Nanobody mutations against a mannitol repressor

A tyrosine on one helix of the mannitol repressor protein from Pasteurellaceae lay at the center of the site, flanked by nonpolar side chains, a glutamate-rich loop and lysines. The binder was a nanobody. All complexes were modeled, and the binding outcomes are predictions drawn from them, not measurements.

Target, possibly one domain of the protein: MLQQDQVIEKLSEIATVRGFLAFSTQQISEHIEQLIQRVFRKEDFALKSVVDSLFEHQGPLAELPVRLKLLLGLGVISANTYEDVNAFFQFKLALSDEVEEPTFSSPPVIYFVQQLHCVDLISIPQFSEMKLLNNKDSMQFQMQQIRLEKIIKSSLILGVSEILRSLDVESPI

Starting nanobody: EVQLVESGGGLVQAGGSLRLSCVASGITVSEHGMAWYRQPPGNERDWVATIWRSLKMYADSVKGRFTVSRDNAKNTLYLQMNSLEPEDTATYYCWDWDDYIWGQGTLVTVSS

Structure prediction before any mutation:
């Protein structure tokens, strides 16, 4: 499992939205698995064996949606964290049906970011301020789009970092 | 040159339905990222729905009740609003993401 600084660095190097979501959801899944182990793992030999069998591959609690609902129901993760993790996985799935590769400033990405609790929307430019640039072919408009892509990607990196920190609870119960 | 004209707003009772239209000129609606926003009285504009290529996305407050769609032959974006609640009362705006253009809005009032 990668440390948070390594996750941030790798996310910064990823150029595509699909690649970003693939890596982000992989990291979230690994953190959820480790959190499950911390919540349900016991030093008691018999109980450990039972818990391990529930969460193993093919076990009844192996599926990510089931794991998320369990953690939410136990109060280990917040509703905001639960919703944000779901949003990441749902957006990744939605993009798998689309052949066009979005940029980080494409409308679906902007609106995905706006639904996240882990992202501070104050740092993202308001759409109404963007309408002040009337010529979409101008150098000024092109530079605004480049800035917007960087702001959105940076916001998402910080958002993933916040989700992973929320999942990194050493003694959840 | 690029114009978005919303229509279909009006007064409707809670639980009712309404379909908003946004007729576009100067662009091809299917080639652009398009969105609906709404501005409740005395509040900021809030995002409602987006359509981009095959993707449709909705704000949590309207999921399952509202549907965004388009008719390419008419170059028109639609917002089908079902199970309307008084909290849906707002001026609804069409937004063209690619050109950064708003329409003038259409008022929806939901009475109890």
């Amino acid at each position: 499992m990668l440390q948070q600084d390594q996750v941030i660095e790798k996310l910064s190097e990823i150029a595509t939205v699909r690649g970003f979501l693939a890596f982000s959801t992989q990291q979230i899944s690994e953190h959820i698995e480790q959190l499950i182990q911390r919540v349900f793992r016991k030093e008691d030999f018999a109980l450990k064996s039972v818990v391990d069998s529930l969460f193993e591959h093919q076990g009844p609690l192996a599926e990510l949606p089931v794991r998320l609902k369990l953690l939410l129901g136990l109060g280990v993760i917040s509703a905001n964290t639960y919703e944000d993790v779901n949003a990441f996985f749902q957006f990744k799935l939605a993009l798998s049906d689309e052949v066009e590769e979005p940029t980080f400033s494409s409308p679906p990405v902007i609106y995905f970011v706006q639904q996240l609790h882990c992202v501070d929307l104050i740092s993202i430019p308001q759409f109404s301020e963007m309408k002040l640039l009337n010529n979409k072919d101008s150098m000024q408009f092109q530079m605004q789009q480049i800035r917007l892509e960087k702001i959105i990607k940076s916001s998402l990196i910080l958002g993933v970092s916040e989700i992973l920190r929320s999942l990194d609870v050493e003694s959840p119960i | 040159e690029v114009q978005l004209v919303e229509s279909g707003g009006g007064l409707v009772q809670a639980g009712g339905s309404l379909r908003l239209s946004c007729v576009a000129s100067g662009i091809t609606v299917s080639e652009h990222g398009m969105a609906w926003y709404r501005q409740p009285p005395g509040n900021e504009r809030d995002w409602v729905a987006t359509i981009w290529r095959s993707l449709k996305m909705y704000a949590d407050s309207v999921k399952g009740r509202f549907t965004v769609s388009r008719d390419n032959a008419k170059n028109t974006l639609y917002l089908q609003m079902n199970s309307l609640e008084p909290e849906d009362t707002a001026t609804y705006y069409c937004w063209d993401w690619d050109d950064y253009i708003w329409g003038q809005g259409t008022l929806v009032t939901v009475s109890s």

Numbering runs sequentially along each chain, not by an antibody scheme. Every mutation was made in the binder, on the best design so far, called the working design.

The first mutant was Asp98Arg/Tyr100Phe. In CDR3, Asp98 had grazed target Lys136 and Phe141, while Tyr100 had packed against target Met130 and Lys131 and hydrogen-bonded to Gln145. When assessed, its predicted binding was far weaker than the starting design's. No reliable pose emerged. Arginine near a lysine and the missing hydroxyl were both plausible costs.

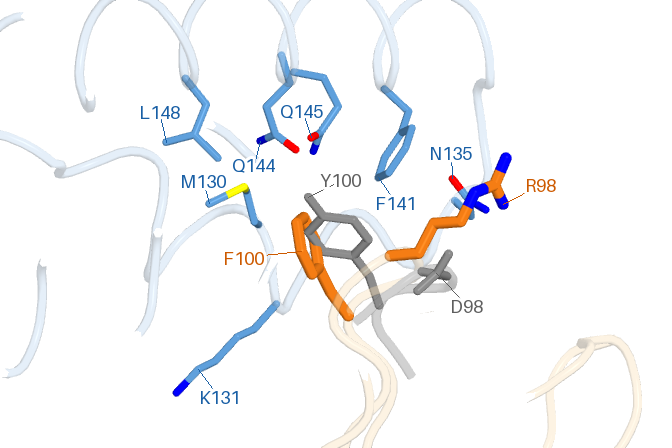
Asp98Arg/Tyr100Phe near target Met130, Lys131, Phe141 and Gln145, with old side chains gray, new ones orange and target residues blue. In every panel, a dashed line is a polar contact in that particular model; a bond that most other predictions lack is treated as absent in the text.

Leu55Gln/Ala59His changed CDR2, where Leu55 had rested on target Ala94, Leu95 and Pro108 and Ala59 had made no lasting contact. After these mutations, the binder showed a large loss in computed affinity. Its placement was uncertain. A polar amide may have suited the nonpolar patch poorly, though the histidine could have contributed.

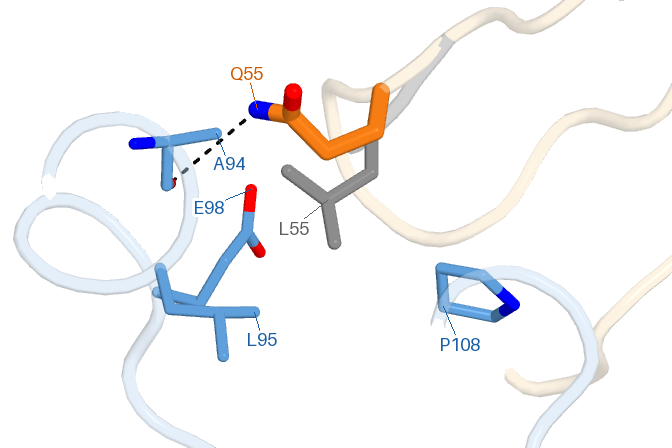
Leu55Gln beside target Ala94, Leu95, Glu98 and Pro108.

Ser54Asn/Tyr100Glu replaced the CDR3 tyrosine again, along with a serine that had hydrogen-bonded to target Glu98 through backbone and side chain. All told, the mutant was predicted to bind much more weakly. The model settled on no clear pose, leaving disruption of the serine's bonds as only one possible cause.

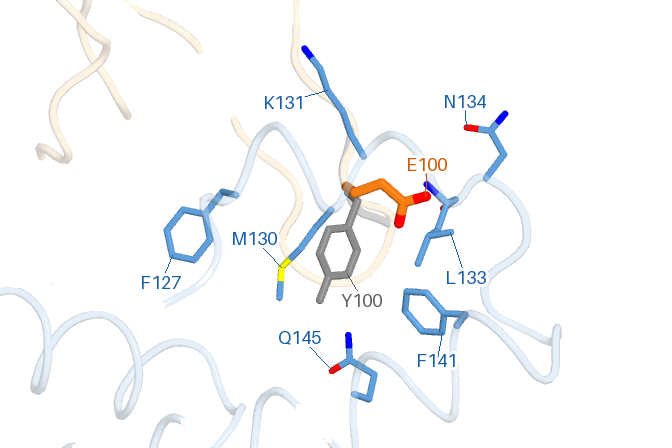
Tyr100Glu, laid onto the earlier design's pose, near target Met130, Lys131 and Gln145.

His32Asp/Tyr100Gly paired a CDR1 histidine that had no steady target contact with the same tyrosine. With both mutations in place, predicted binding rose sharply, and this became the working design. Asp32 brushed target Pro107, and Gly100 made no consistent contact. Binder Trp97 gained packing on target Lys131, while binder Asp99 lost its salt bridge to target Lys136. The tyrosine was evidently dispensable here. CDR3 may have settled differently without it, but neither mutation could be credited alone.

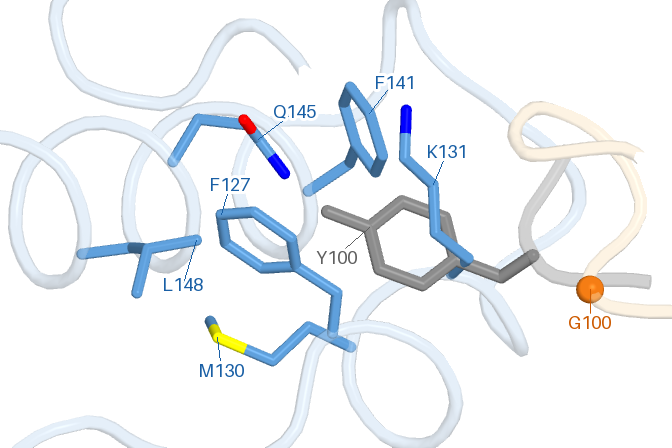
Tyr100Gly near target Phe127, Met130, Lys131 and Gln145.

Asp32Gly/Gly33Gln altered neighboring CDR1 residues that had both lightly touched target Pro107. This mutant's modeled binding proved far weaker than the working design's. No dependable pose was found. Glutamine may have been too large so close to the proline, or glycine at 32 may have loosened the loop.

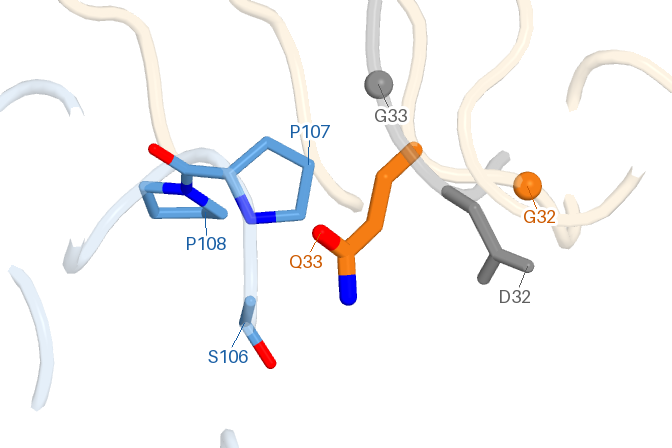
Asp32Gly/Gly33Gln beside target Ser106, Pro107 and Pro108.

Ala35Arg/Thr50Ile concerned the central tyrosine, target Tyr111, which Ala35 had grazed and Thr50 had packed against. The change brought a large drop in expected affinity. Arg35 only skimmed target Pro107 and Tyr111, Ile50 held no steady contact, and binder Tyr37 lost its packing and hydrogen bond to Tyr111. New contacts elsewhere, including a salt bridge from binder Arg53 to target Glu100, did not compensate. The larger side chains probably disturbed the cradle around the ring.

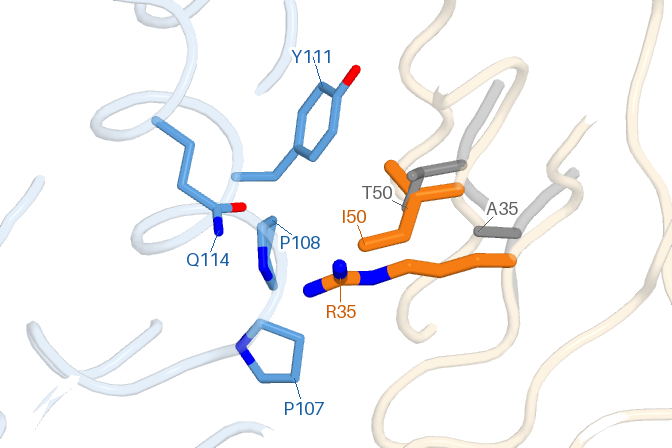
Ala35Arg/Thr50Ile around target Pro107, Pro108, Tyr111 and Gln114.

Trp52Phe/Leu55Ile kept both positions hydrophobic. Trp52 had spanned target Glu98, Glu100, Pro102, Pro107 and Pro108, next to Leu55 on its nonpolar patch. Overall, the mutant bound far more weakly in the prediction, and no trustworthy pose resulted. Phenylalanine may have covered too little of that broad surface, with isoleucine's different shape adding to the cost.

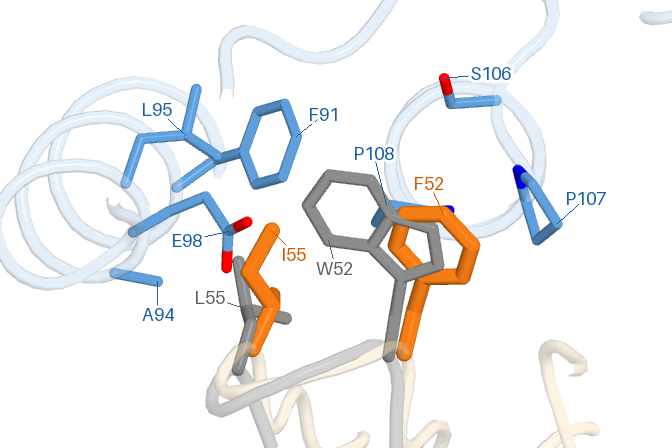
Trp52Phe/Leu55Ile near target Leu95, Glu98, Pro107 and Pro108.

Leu55Asn/Asp98Asn put amides in place of the leucine on target Ala94, Leu95 and Pro108 and of an aspartate that, in the working design, formed salt bridges with target Lys131 and Lys136. With these in place, computed binding fell steeply. The pose was unresolved. Giving up either nonpolar packing or charge pairing could have accounted for the result.

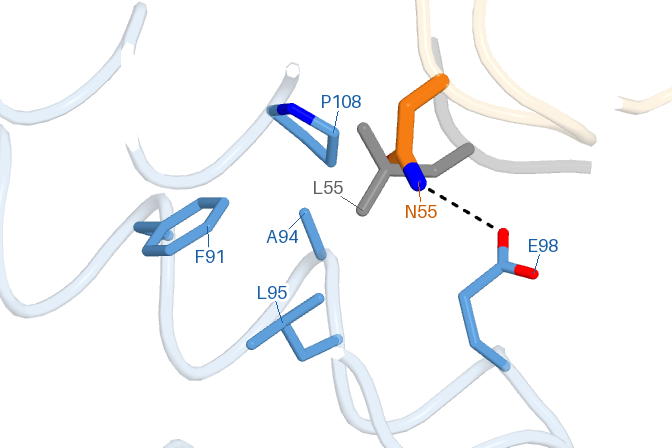
Leu55Asn beside target Phe91, Ala94, Leu95 and Pro108.

Ala35Leu/Leu55Ile enlarged the alanine at the edge of target Tyr111 and moved the branch point of the same leucine. Binding of this mutant was predicted to be weaker than that of the working design. Leu35 packed on Tyr111, but binder Tyr37 and Thr50 no longer did. Ile55 kept target Leu95 and Pro108 but lost Ala94, and binder Met57 left target Phe91. Binder Tyr58 gained a backbone hydrogen bond to target Gln115. The added bulk seemed to displace more packing than it supplied. Since Ile55 allowed a defined pose here, Trp52Phe became the likelier source of the earlier pair's lost pose.

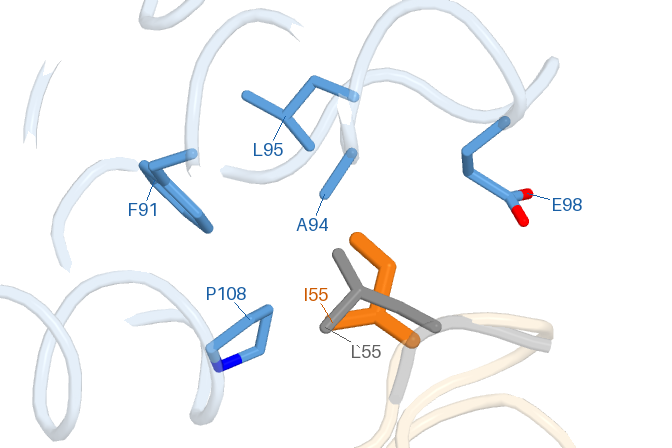
Leu55Ile against target Ala94, Leu95 and Pro108.

Leu55Arg/Met57Glu introduced charges at the leucine and at a methionine that had lain against target Phe91, Pro108, Tyr111 and Phe112. Afterward, the binder showed a large predicted loss in affinity, and it could not be placed with confidence. Burying charges against this nonpolar surface was probably costly.

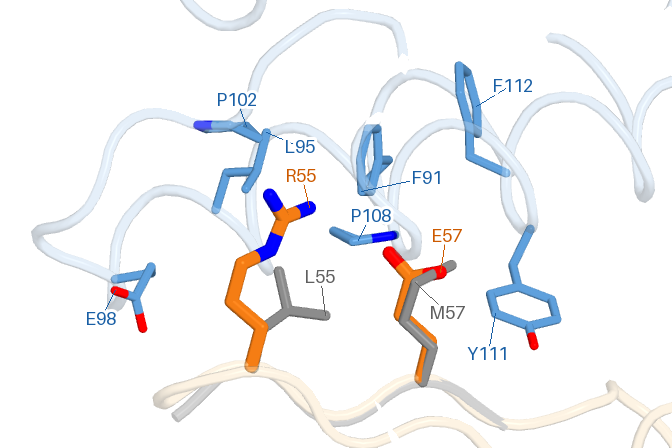
Leu55Arg/Met57Glu, laid onto the earlier design's pose, near target Phe91, Leu95, Tyr111 and Phe112.

Asp32Glu lengthened the acidic residue that had brushed target Pro107. On balance, the mutant was expected to bind no differently, so Asp32 stayed. Glu32 lightly touched target Pro107 and Lys136, and binder Trp97 lost its packing on target Lys131. This peripheral position apparently accommodated either acid.

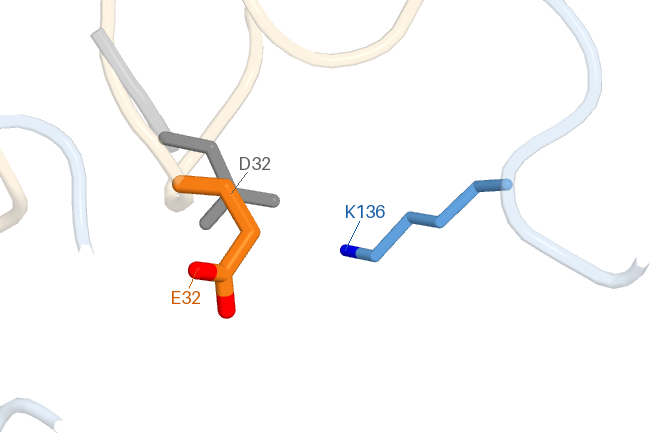
Asp32Glu near target Lys136.

Arg53His changed a CDR2 residue that had packed on target Glu98 and Glu100. With histidine in place, modeled binding rose, and the mutation joined the working design. His53 lay against the same glutamates, while binder Trp97 came off target Lys131. The contacts did not explain the gain, but a full positive charge was apparently unnecessary beside these acids.

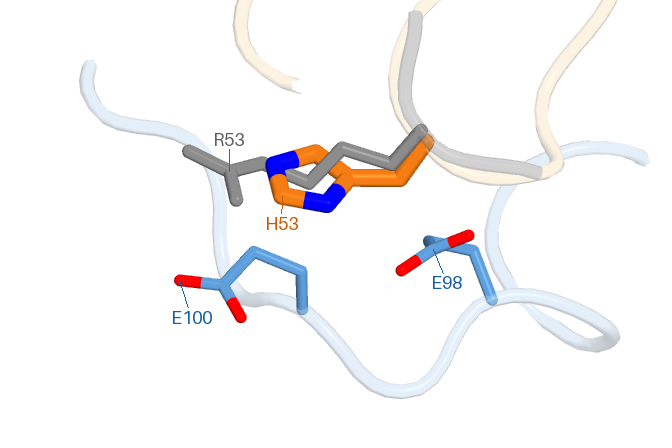
Arg53His beside target Glu98 and Glu100.

Gly33Ala/Gly100Lys added side chains where the glycines had grazed target Pro107 and Asn134, respectively. Its predicted binding was stronger than that of the working design, and both mutations were kept. Ala33 packed on Pro107, and Lys100 on target Met130 and Lys131. Binder Leu55 gained packing and a backbone hydrogen bond with target Glu98, which His53 left, and binder Trp97 packed on target Phe127. A methyl group plausibly filled a small gap while lysine's flexible stem supplied nonpolar contact, though their shares could not be separated.

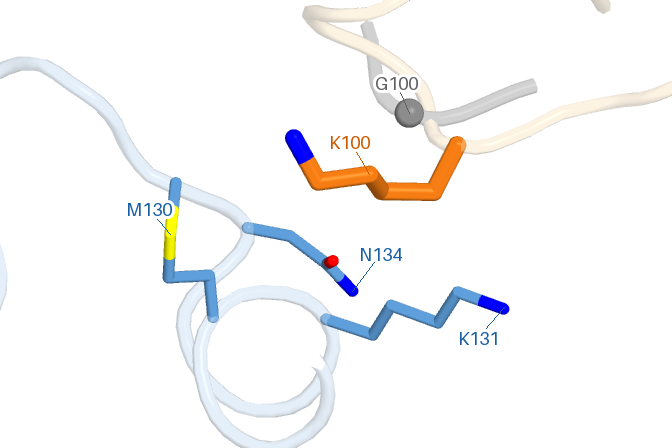
Gly100Lys near target Met130, Lys131 and Asn134.

Lys100Arg swapped out the lysine lying along target Met130 and Lys131. After the swap, computed affinity was about equal to the working design's, and lysine was retained. Arg100 instead packed on target Phe127 and Leu132 and hydrogen-bonded to the Phe127 backbone. One set of contacts seemed to have been traded for another of similar worth.

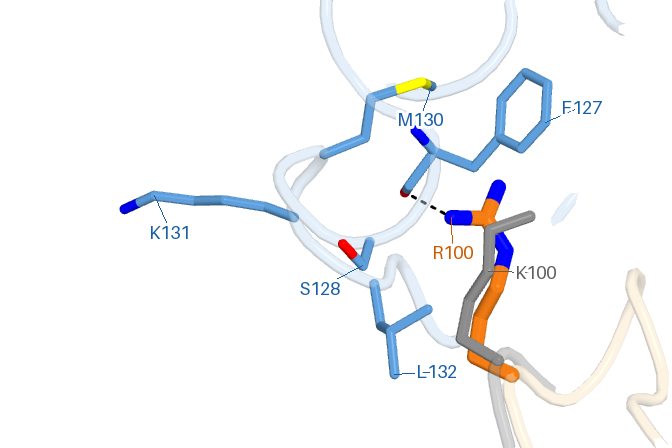
Lys100Arg among target Phe127, Met130, Lys131 and Leu132.

Ser54Glu/Leu55Ala replaced two residues hydrogen-bonded to target Glu98, the leucine also covering target Ala94, Leu95 and Pro108. All told, the mutant was predicted to bind far more weakly. No convincing pose remained. The new glutamate may have repelled Glu98, and alanine would have left much of the patch uncovered.

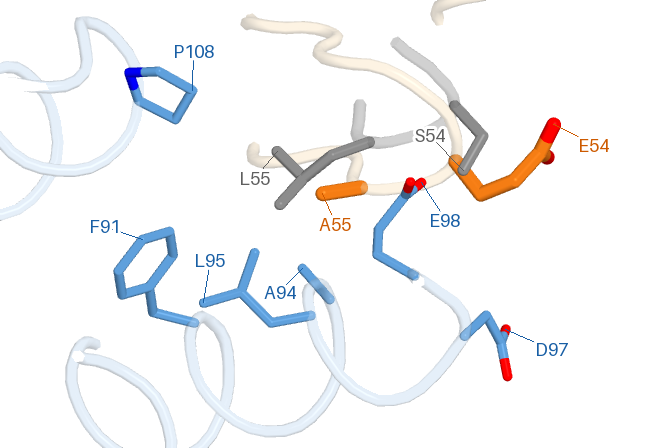
Ser54Glu/Leu55Ala near target Ala94, Leu95, Asp97 and Glu98.

The best design overall carried His32Asp/Gly33Ala/Arg53His/Tyr100Lys. It had a confidently modeled interface and was predicted to bind far more strongly than the start.

Final nanobody: EVQLVESGGGLVQAGGSLRLSCVASGITVSEDAMAWYRQPPGNERDWVATIWHSLKMYADSVKGRFTVSRDNAKNTLYLQMNSLEPEDTATYYCWDWDDKIWGQGTLVTVSS

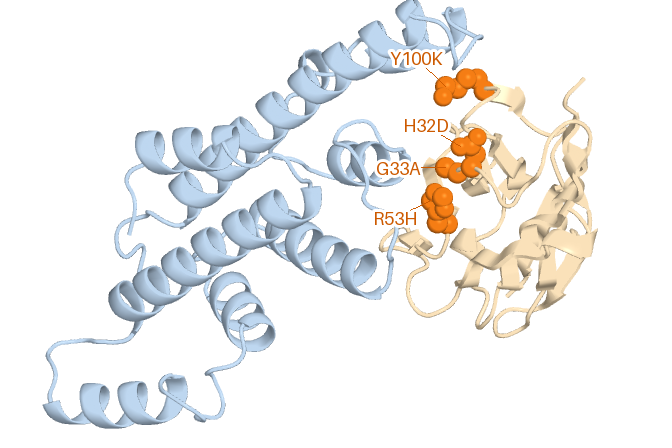
The whole final complex, with the target pale blue, the binder pale orange and side chains that differ from the start as orange spheres.

The predictions favored a binder that cradled target Tyr111 with Tyr37, Trp47, Thr50 and Met57 and kept position 35 small. They favored a broad aromatic at binder 52 over the target's prolines, serine at 54 to hydrogen-bond with target Glu98, and leucine at 55 and methionine at 57 on the nonpolar patch. In CDR3, the best design had Trp97 on target Pro107, Ile110, Tyr111 and Phe127, and Asp98 paired with target Lys136. Around this core, the models accepted either acid at binder 32, alanine at 33 and lysine or arginine at 100, and preferred histidine to arginine at 53. They disfavored bulk crowding target Tyr111, polar or charged groups at binder 55 and 57, and replacement of binder Trp52, Ser54 or Asp98, although each of those warnings came from paired mutations.